Student: The target is a RidA family protein from Hyphomicrobiales.

Target sequence: MNIQRINTRNLPHRGDSVTWNGCVHLSGIMPSDETVSIAEQTADVLREIEAQLANAGTSKAALISATVWLADLDRDFEGFNAVWRGWVDRDNLPARACVQAKLHGKGLLEIAAIAATPPV

Starting minibinder: PPPPPPPGLPPEGREVLELLLELYAKLSNEDYEPTDEEYDELFYLYARFIAELYESGLYNDENKELLEEFEDLFSRYERRRRRRRRRRQ

In silico complex, binder last:
């Protein structure tokens, strides 16, 4: 059994990602600047997802699923979704859930993603 | 050609759109190889444009087709960026 763990932030309670059995599991990613619009926070989170997938040897073309939590679903769904639709690999759409939740901190969204690794 | 600006876009939104379209034109040149920073700048300008539409009340059903054109345009550059990154990795 081969589990690859990446923790570049040296947090004591979670890593950046865990890879096992052909799947990369990202920790939830939150925006770094909580003061900007939902659209700008979404772009920030999506670029960080790409960076974490690249660190784990994969890309958004291999996304399997994304769970999106919005602090205020009614207000922010369309702004989030506009940026998502521009960004997503339209040839390789992941499964997605987008729901409301109380988030830690003041950010407007958090995303957890799972991707496949390439064989070999 | 790039989509026209939404009717009634305020000056701040027009300025963001002009920067976005200028960068799109630069990156459309087949002989030009965009940097990662330029692709990130494009994405951030796209997000700022969406924010400006929301703040101006222009992200709505009346503008749906126009908004889809901007989304499709940006999606094409993301596809091109994705192809470039695979070659480098």
């Amino acid at each position: 059994m081969n589990i690859q763990r990446i923790n570049t932030r040296n947090l004591p309670h979670r890593g950046d990602s865990v890879t096992w059995n052909g799947c990369v599991h990202l920790s939830g990613i939150m925006p770094s600047d909580e003061t900007v619009s939902i659209a700008e926070q979404t772009a920030d989170v999506l670029r960080e997802i790409e960076a974490q997938l690249a660190n784990a040897g994969t890309s958004k073309a291999a996304l399997i699923s994304a769970t999106v939590w919005l602090a205020d679903l009614d207000r922010d769904f369309e702004g989030f979704n506009a940026v998502w639709r521009g960004w997503v690999d339209r040839d390789n759409l992941p499964a997605r859930a987008c729901v409301q939740a109380k988030l830690h901190g003041k950010g407007l969204l958090e995303i957890a993603a799972i991707a496949a690794t390439p064989p070999v | 050609p790039p989509p026209p600006p939404p009717p009634g876009l305020p000056p701040e939104g027009r300025e963001v759109l002009e920067l976005l379209l200028e960068l799109y034109a630069k990156l459309s040149n087949e002989d030009y190889e965009p940097t990662d920073e330029e692709y990130d700048e494009l994405f951030y300008l796209y997000a700022r444009f969406i924010a400006e539409l929301y703040e101006s009340g222009l992200y709505n059903d009346e503008n749906k087709e126009l908004l889809e054109e901007f989304e499709d345009l940006f999606s094409r550059y993301e596809r091109r960026r994705r192809r470039r990154r695979r070659r480098r990795q």

All structures and binding outcomes here are predictions, untested by experiment.

What does Glu78→Pro + Arg79→Ala do in the binder's third helix?

Tutor: Glu78 forms salt bridges with target Arg47 and Lys60, while Arg79 grazes target Asp91. The mutant is disfavored by the calculation. Pro78 only rests against Lys60, and Ala79 has no stable partner. Lost charge pairing and proline's disruption of the helix may both contribute.

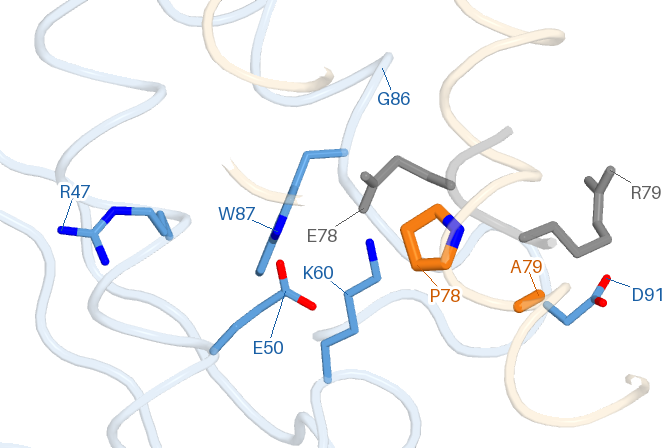
Glu78→Pro + Arg79→Ala near target Arg47, Lys60 and Asp91, with old side chains gray, new ones orange and target residues blue. In every panel, a dashed line is a polar contact in that particular model; the description keeps to bonds found in a majority of the models.

Student: And Asp72→Leu + Phe74→Tyr? In that same helix, Asp72 pairs with target Arg90 and Phe74 lies against target Gly86.

Tutor: Predicted affinity is lower. Tyr74 keeps its contact, but Leu72 hardly reaches Arg90, so the missing salt bridge is a plausible cause.

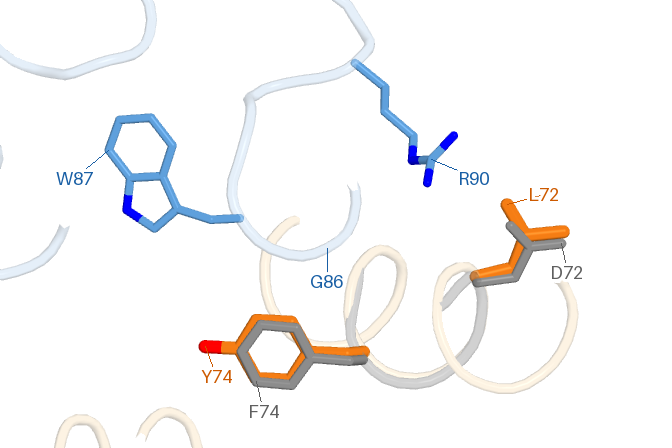
Asp72→Leu + Phe74→Tyr beside target Gly86, Trp87 and Arg90.

Student: What about Tyr44→His, in the second helix, + Arg79→Lys? The original residues only brush target Glu40 and Asp91, respectively.

Tutor: The pair is predicted to be tolerated, without a gain. Both replacements stay equally peripheral, which probably explains it.

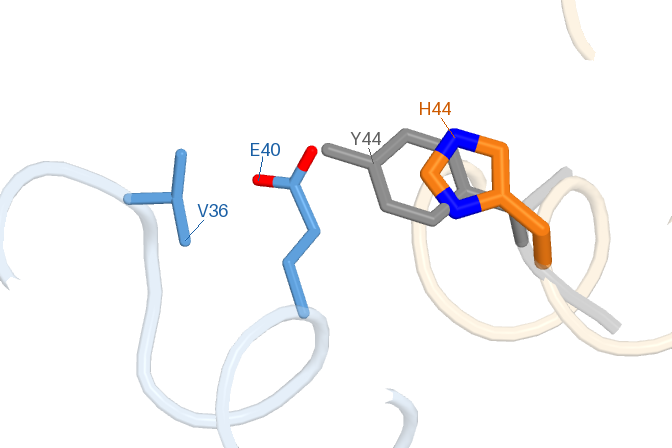
Tyr44→His near target Val36 and Glu40.

Student: How does Ala47→Asp + Ser75→Leu fare? Ala47 sits against target Ala39 and Glu40, and Ser75 hydrogen-bonds to target Arg90.

Tutor: Predicted binding is much weaker, and no reliable complex emerges. Aspartate might repel Glu40, and leucine's side chain cannot hydrogen-bond, but their effects can't be separated.

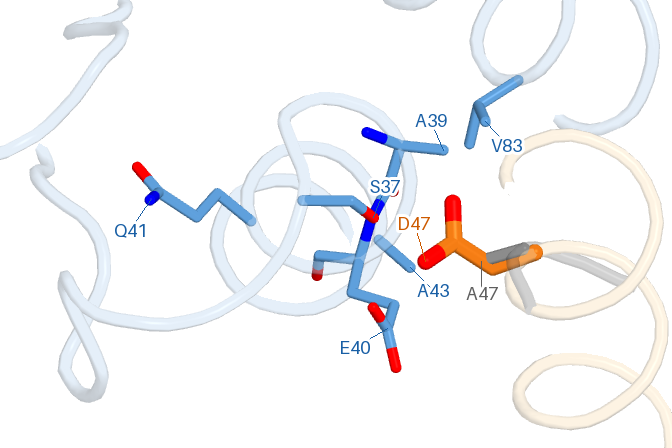
Ala47→Asp overlaid on the parent's pose, near target Ala39, Glu40 and Val83.

Student: Consider Phe43→Tyr + Ala47→His. Phe43 nestles among target Ala43, Leu46, Arg47, Val83 and Trp87, with binder Ala47 a helical turn away.

Tutor: This is predicted to be severely damaging, leaving the binder's placement uncertain. A hydroxyl may suit that largely nonpolar pocket poorly, or histidine may crowd alanine's spot.

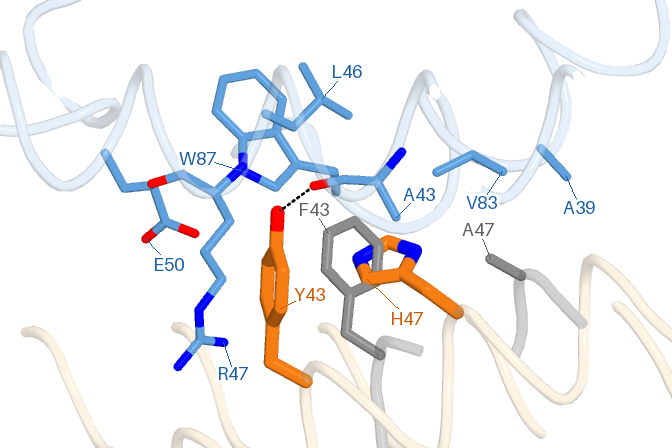
Phe43→Tyr + Ala47→His among target Ala39, Ala43, Leu46, Val83 and Trp87.

Student: What of Phe43→Asn + Asp72→Glu, changing the pocket residue and the partner of target Arg90?

Tutor: The calculation strongly disfavors it. The binder shifts, Asn43 only skims target Glu50, Lys60 and Trp87, and Glu72 finds no lasting contact. Small, polar asparagine probably cannot replace the ring's packing.

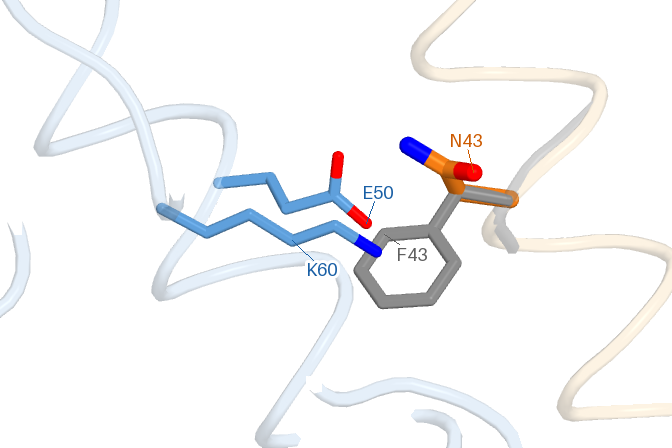
Phe43→Asn near target Glu50 and Lys60, with the parent overlaid on the mutant's pose.

Student: And Tyr46→His + Arg82→Lys? Tyr46 hydrogen-bonds to the backbone of target Ala82, while Arg82 pairs with target Asp89 beside Lys60.

Tutor: Predicted affinity is far lower, with no dependable binding arrangement. Both replacements are shorter and might miss those partners.

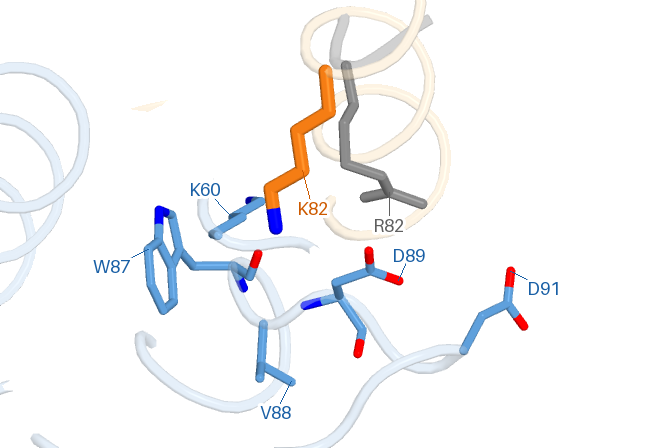
Arg82→Lys overlaid on the parent's pose, near target Lys60, Asp89 and Asp91.

Student: At the binder's C-terminus, Arg86 grazes target Ala61 and Gln89 has no regular partner. What does Arg86→His + Gln89→Asn do?

Tutor: Predicted binding is about the same. Neither new residue engages the target steadily, suggesting that this tip contributes little.

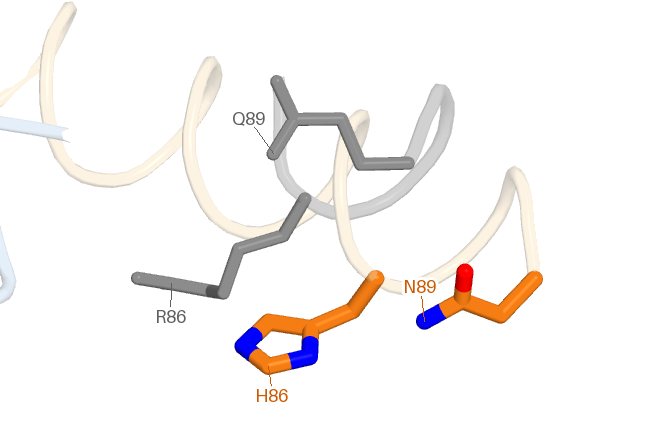
Arg86→His + Gln89→Asn, with the parent overlaid on the mutant's pose and no target residue close enough to draw.

Student: How about Tyr44→Phe + Glu71→Val? Tyr44 brushes target Glu40, and Glu71, in the third helix, forms a salt bridge with target Arg85.

Tutor: The calculation favors this mutant, which becomes the parent sequence. Phe44 lies against target Ala43, Asp44 and Arg47. Val71 touches Arg85 and Arg90, while binder Glu68 takes over the salt bridge. The likely benefit is extra packing with the charge pairing preserved.

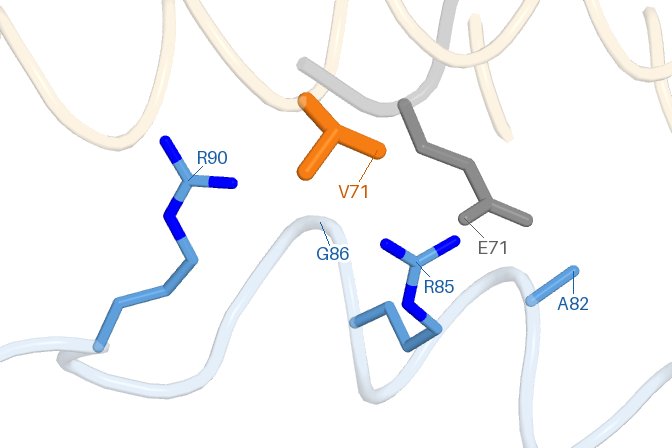
Glu71→Val beside target Arg85, Gly86 and Arg90.

Student: What happens with Ala51→Ile + Glu68→Asp? Ala51 lightly touches target Ser37, Ala39 and Glu40, and Glu68 holds that bridge to Arg85.

Tutor: Predicted binding is far weaker, and the pose is unreliable. Branched isoleucine may not fit, or aspartate may fall short of Arg85.

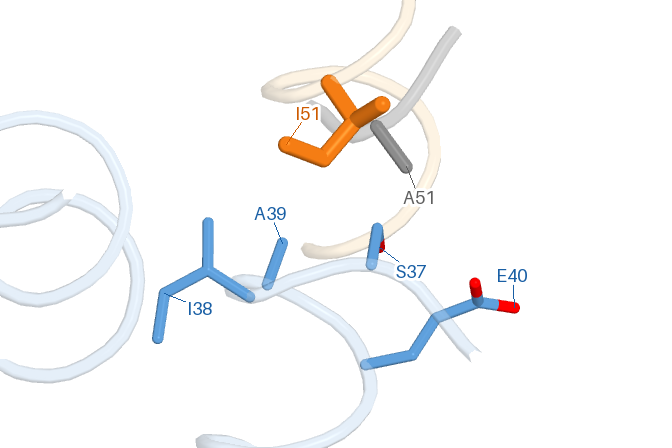
Ala51→Ile near target Ser37, Ala39 and Glu40.

Student: And Asp40→Glu + Tyr54→Glu in the second helix? Asp40 pairs with target Arg47; Tyr54 covers target Gly79 and hydrogen-bonds to its backbone.

Tutor: Predicted affinity is higher, so both enter the parent sequence. The glutamates preserve the salt bridge and hydrogen bond, and binder Ala47 now meets target Val83. Such small contact changes don't clearly explain the gain.

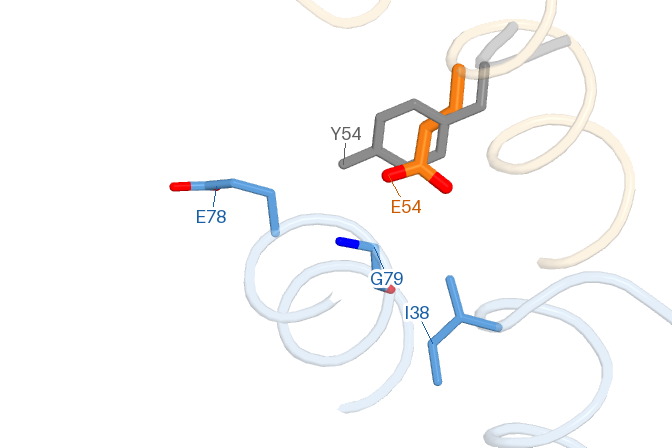
Tyr54→Glu near target Ile38, Glu78 and Gly79.

Student: What about Phe44→Val + Ala47→Phe? Phe44 rests on target Ala43, Asp44 and Arg47, and Ala47 on target Val83.

Tutor: It is predicted to be damaging. Phe47 reaches target Glu40, Ala43 and Val83, but Val44 scarcely touches Arg47, and binder Glu40 loses its salt bridge. Moving the ring seems to cost more than it adds.

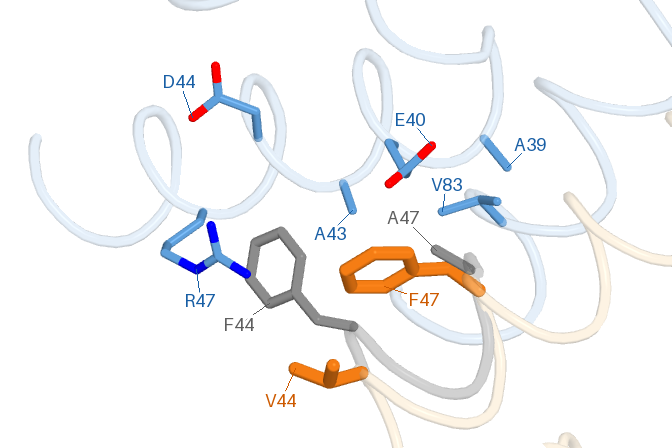
Phe44→Val + Ala47→Phe facing target Glu40, Ala43, Arg47 and Val83.

Student: How does Phe43→Leu + Val71→Ile compare? Phe43 now contacts target Ala43, Val83 and Trp87, and Val71 contacts target Arg85.

Tutor: Predicted binding is weaker. Ile71 still meets Arg85, but Leu43 loses Val83, so leucine may underfill the pocket.

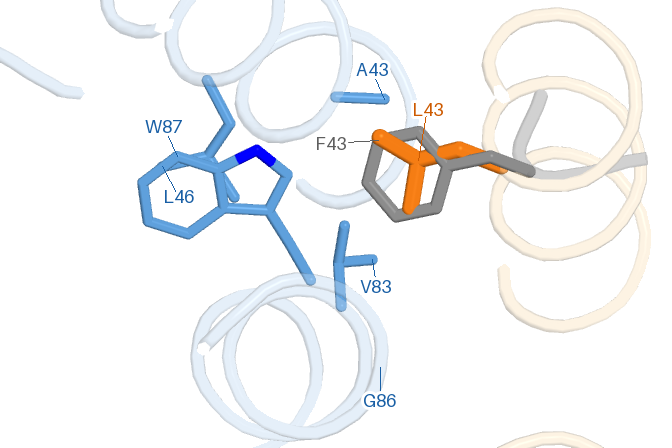
Phe43→Leu among target Ala43, Leu46, Val83 and Trp87.

Student: And Tyr46→Phe + Glu54→Tyr? The current residues hydrogen-bond to the target backbone at Ala82 and Gly79, respectively.

Tutor: The calculation disfavors the pair. Tyr54 keeps its bond, while Phe46, lacking a hydroxyl, loses Ala82 and retains only target Gly86. That loss may matter, though the reversion at 54 could too.

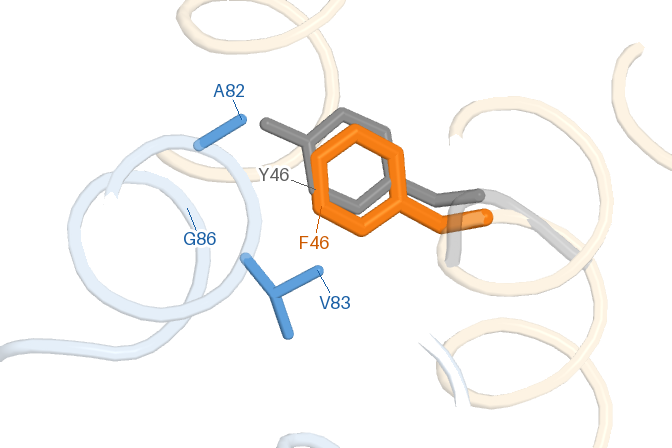
Tyr46→Phe beside target Ala82, Val83 and Gly86.

Student: What does Phe44→Met + Glu78→Asp do? Phe44 covers target Ala43, Asp44 and Arg47, and Glu78 pairs with target Lys60.

Tutor: Predicted affinity is essentially unchanged. Met44 still touches Ala43 and Arg47, and Asp78 keeps the salt bridge, so both apparently do the same jobs.

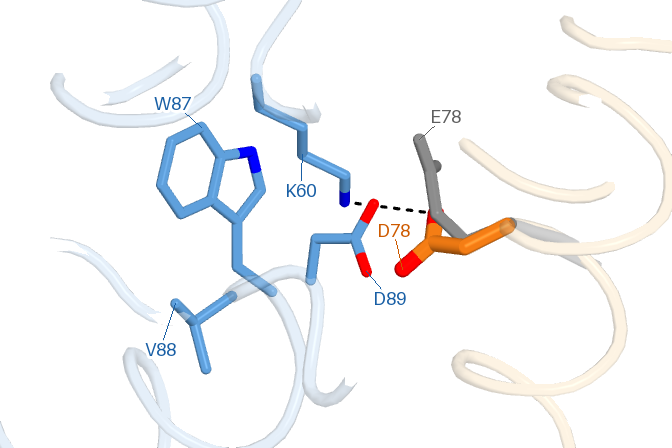
Glu78→Asp near target Lys60 and Asp89.

Student: Consider Tyr59→Met + Ser75→Gln. Tyr59, in a binder loop, leans on target Glu78 and Ala82, while Ser75 hydrogen-bonds to target Arg90.

Tutor: This is predicted to be advantageous and becomes the parent sequence. Met59 keeps only Glu78, but Gln75 hydrogen-bonds to target Asp89, Asp91 and the Arg90 backbone. Glutamine's reach into that loop may explain the gain, though it never appears without Met59.

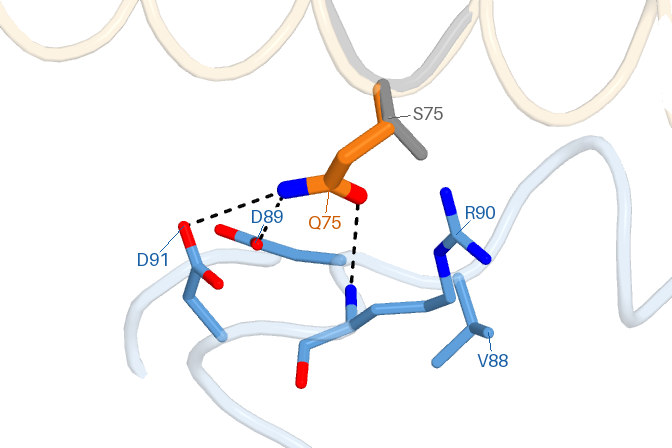
Ser75→Gln beside target Asp89, Arg90 and Asp91.

Student: What about Arg48→Ala + Ala51→Gly? Arg48 now forms a salt bridge with target Glu40, and Ala51 skims target Ser37, Ala39 and Glu40.

Tutor: The calculation shows no real preference. The bridge disappears and Gly51 barely meets the target, suggesting that neither original side chain is essential.

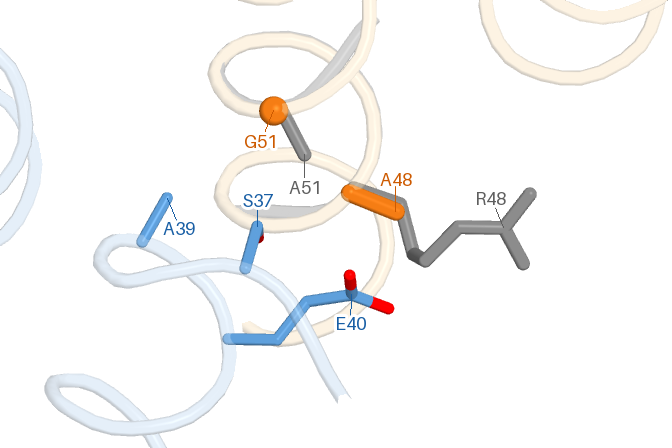
Arg48→Ala + Ala51→Gly near target Ser37, Ala39 and Glu40.

Student: And Arg48→Ala + Arg86→Ala? Arg48 has that same bridge, while Arg86 has no steady partner.

Tutor: Predicted binding holds level. Ala48 only brushes target Glu40 and Ala86 stays unengaged, so the bridge again looks dispensable.

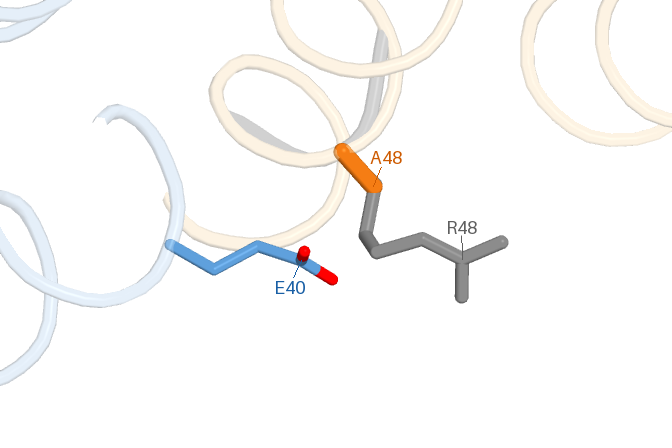
Arg48→Ala beside target Glu40.

Student: How does Ala51→Glu + Arg85→Ser fare? Ala51 lies near target Ser37, Ala39 and Glu40, and binder Arg85 grazes target Ser59 and Ala61.

Tutor: Predicted affinity is lower. Glu51 hydrogen-bonds to Ser37 but brings its negative charge close to Glu40, and Ser85 loses contact. Binder Gln75 also loses its bonds to target Asp89 and Asp91. Repulsion may outweigh the new bond.

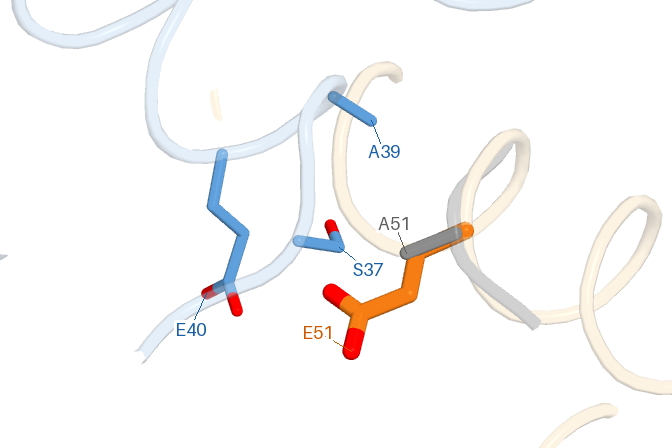
Ala51→Glu beside target Ser37, Ala39 and Glu40.

Student: Which design is best overall?

Tutor: The one carrying Asp40→Glu + Tyr44→Phe + Tyr54→Glu + Tyr59→Met + Glu71→Val + Ser75→Gln. Its predicted binding is far stronger than the starting design's, with a confidently modelled interface.

Final sequence: PPPPPPPGLPPEGREVLELLLELYAKLSNEDYEPTDEEYEELFFLYARFIAELEESGLMNDENKELLEEFVDLFQRYERRRRRRRRRRQ

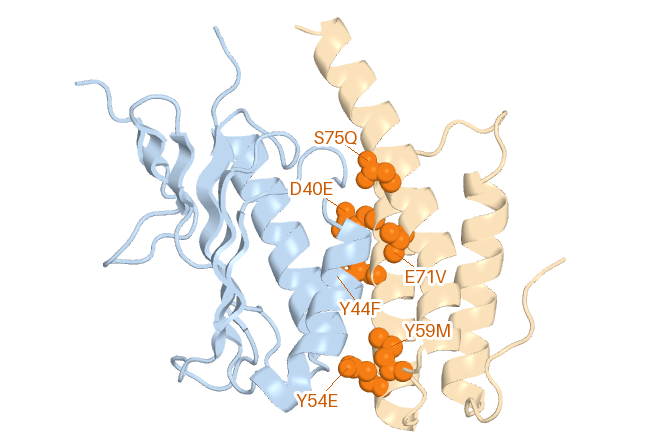
The final complex, with the target pale blue, the binder pale orange and side chains that differ from the start as orange spheres.

Student: What does this target want from a binder?

Tutor: On the binder's second helix, the predictions favor Phe43 against target Ala43, Val83 and Trp87, with phenylalanine or methionine at 44. They favor Tyr46 and Glu54 bonding to the target backbone, an acid at 40 for target Arg47, and small residues at 47 and 51.

On the third helix, they favor acids at 68, 72 and 78, facing target Arg85, Arg90 and Lys60. Val71 packs on target Arg85, while Gln75 and Arg82 engage target Asp89 and Asp91. Binder positions 48, 86 and 89 appear permissive.

The predictions argue against replacing Phe43, removing Tyr46's hydroxyl, putting bulk or negative charge at 47 or 51, and placing proline at 78. Since the mutations came in pairs, each single-position preference remains an inference.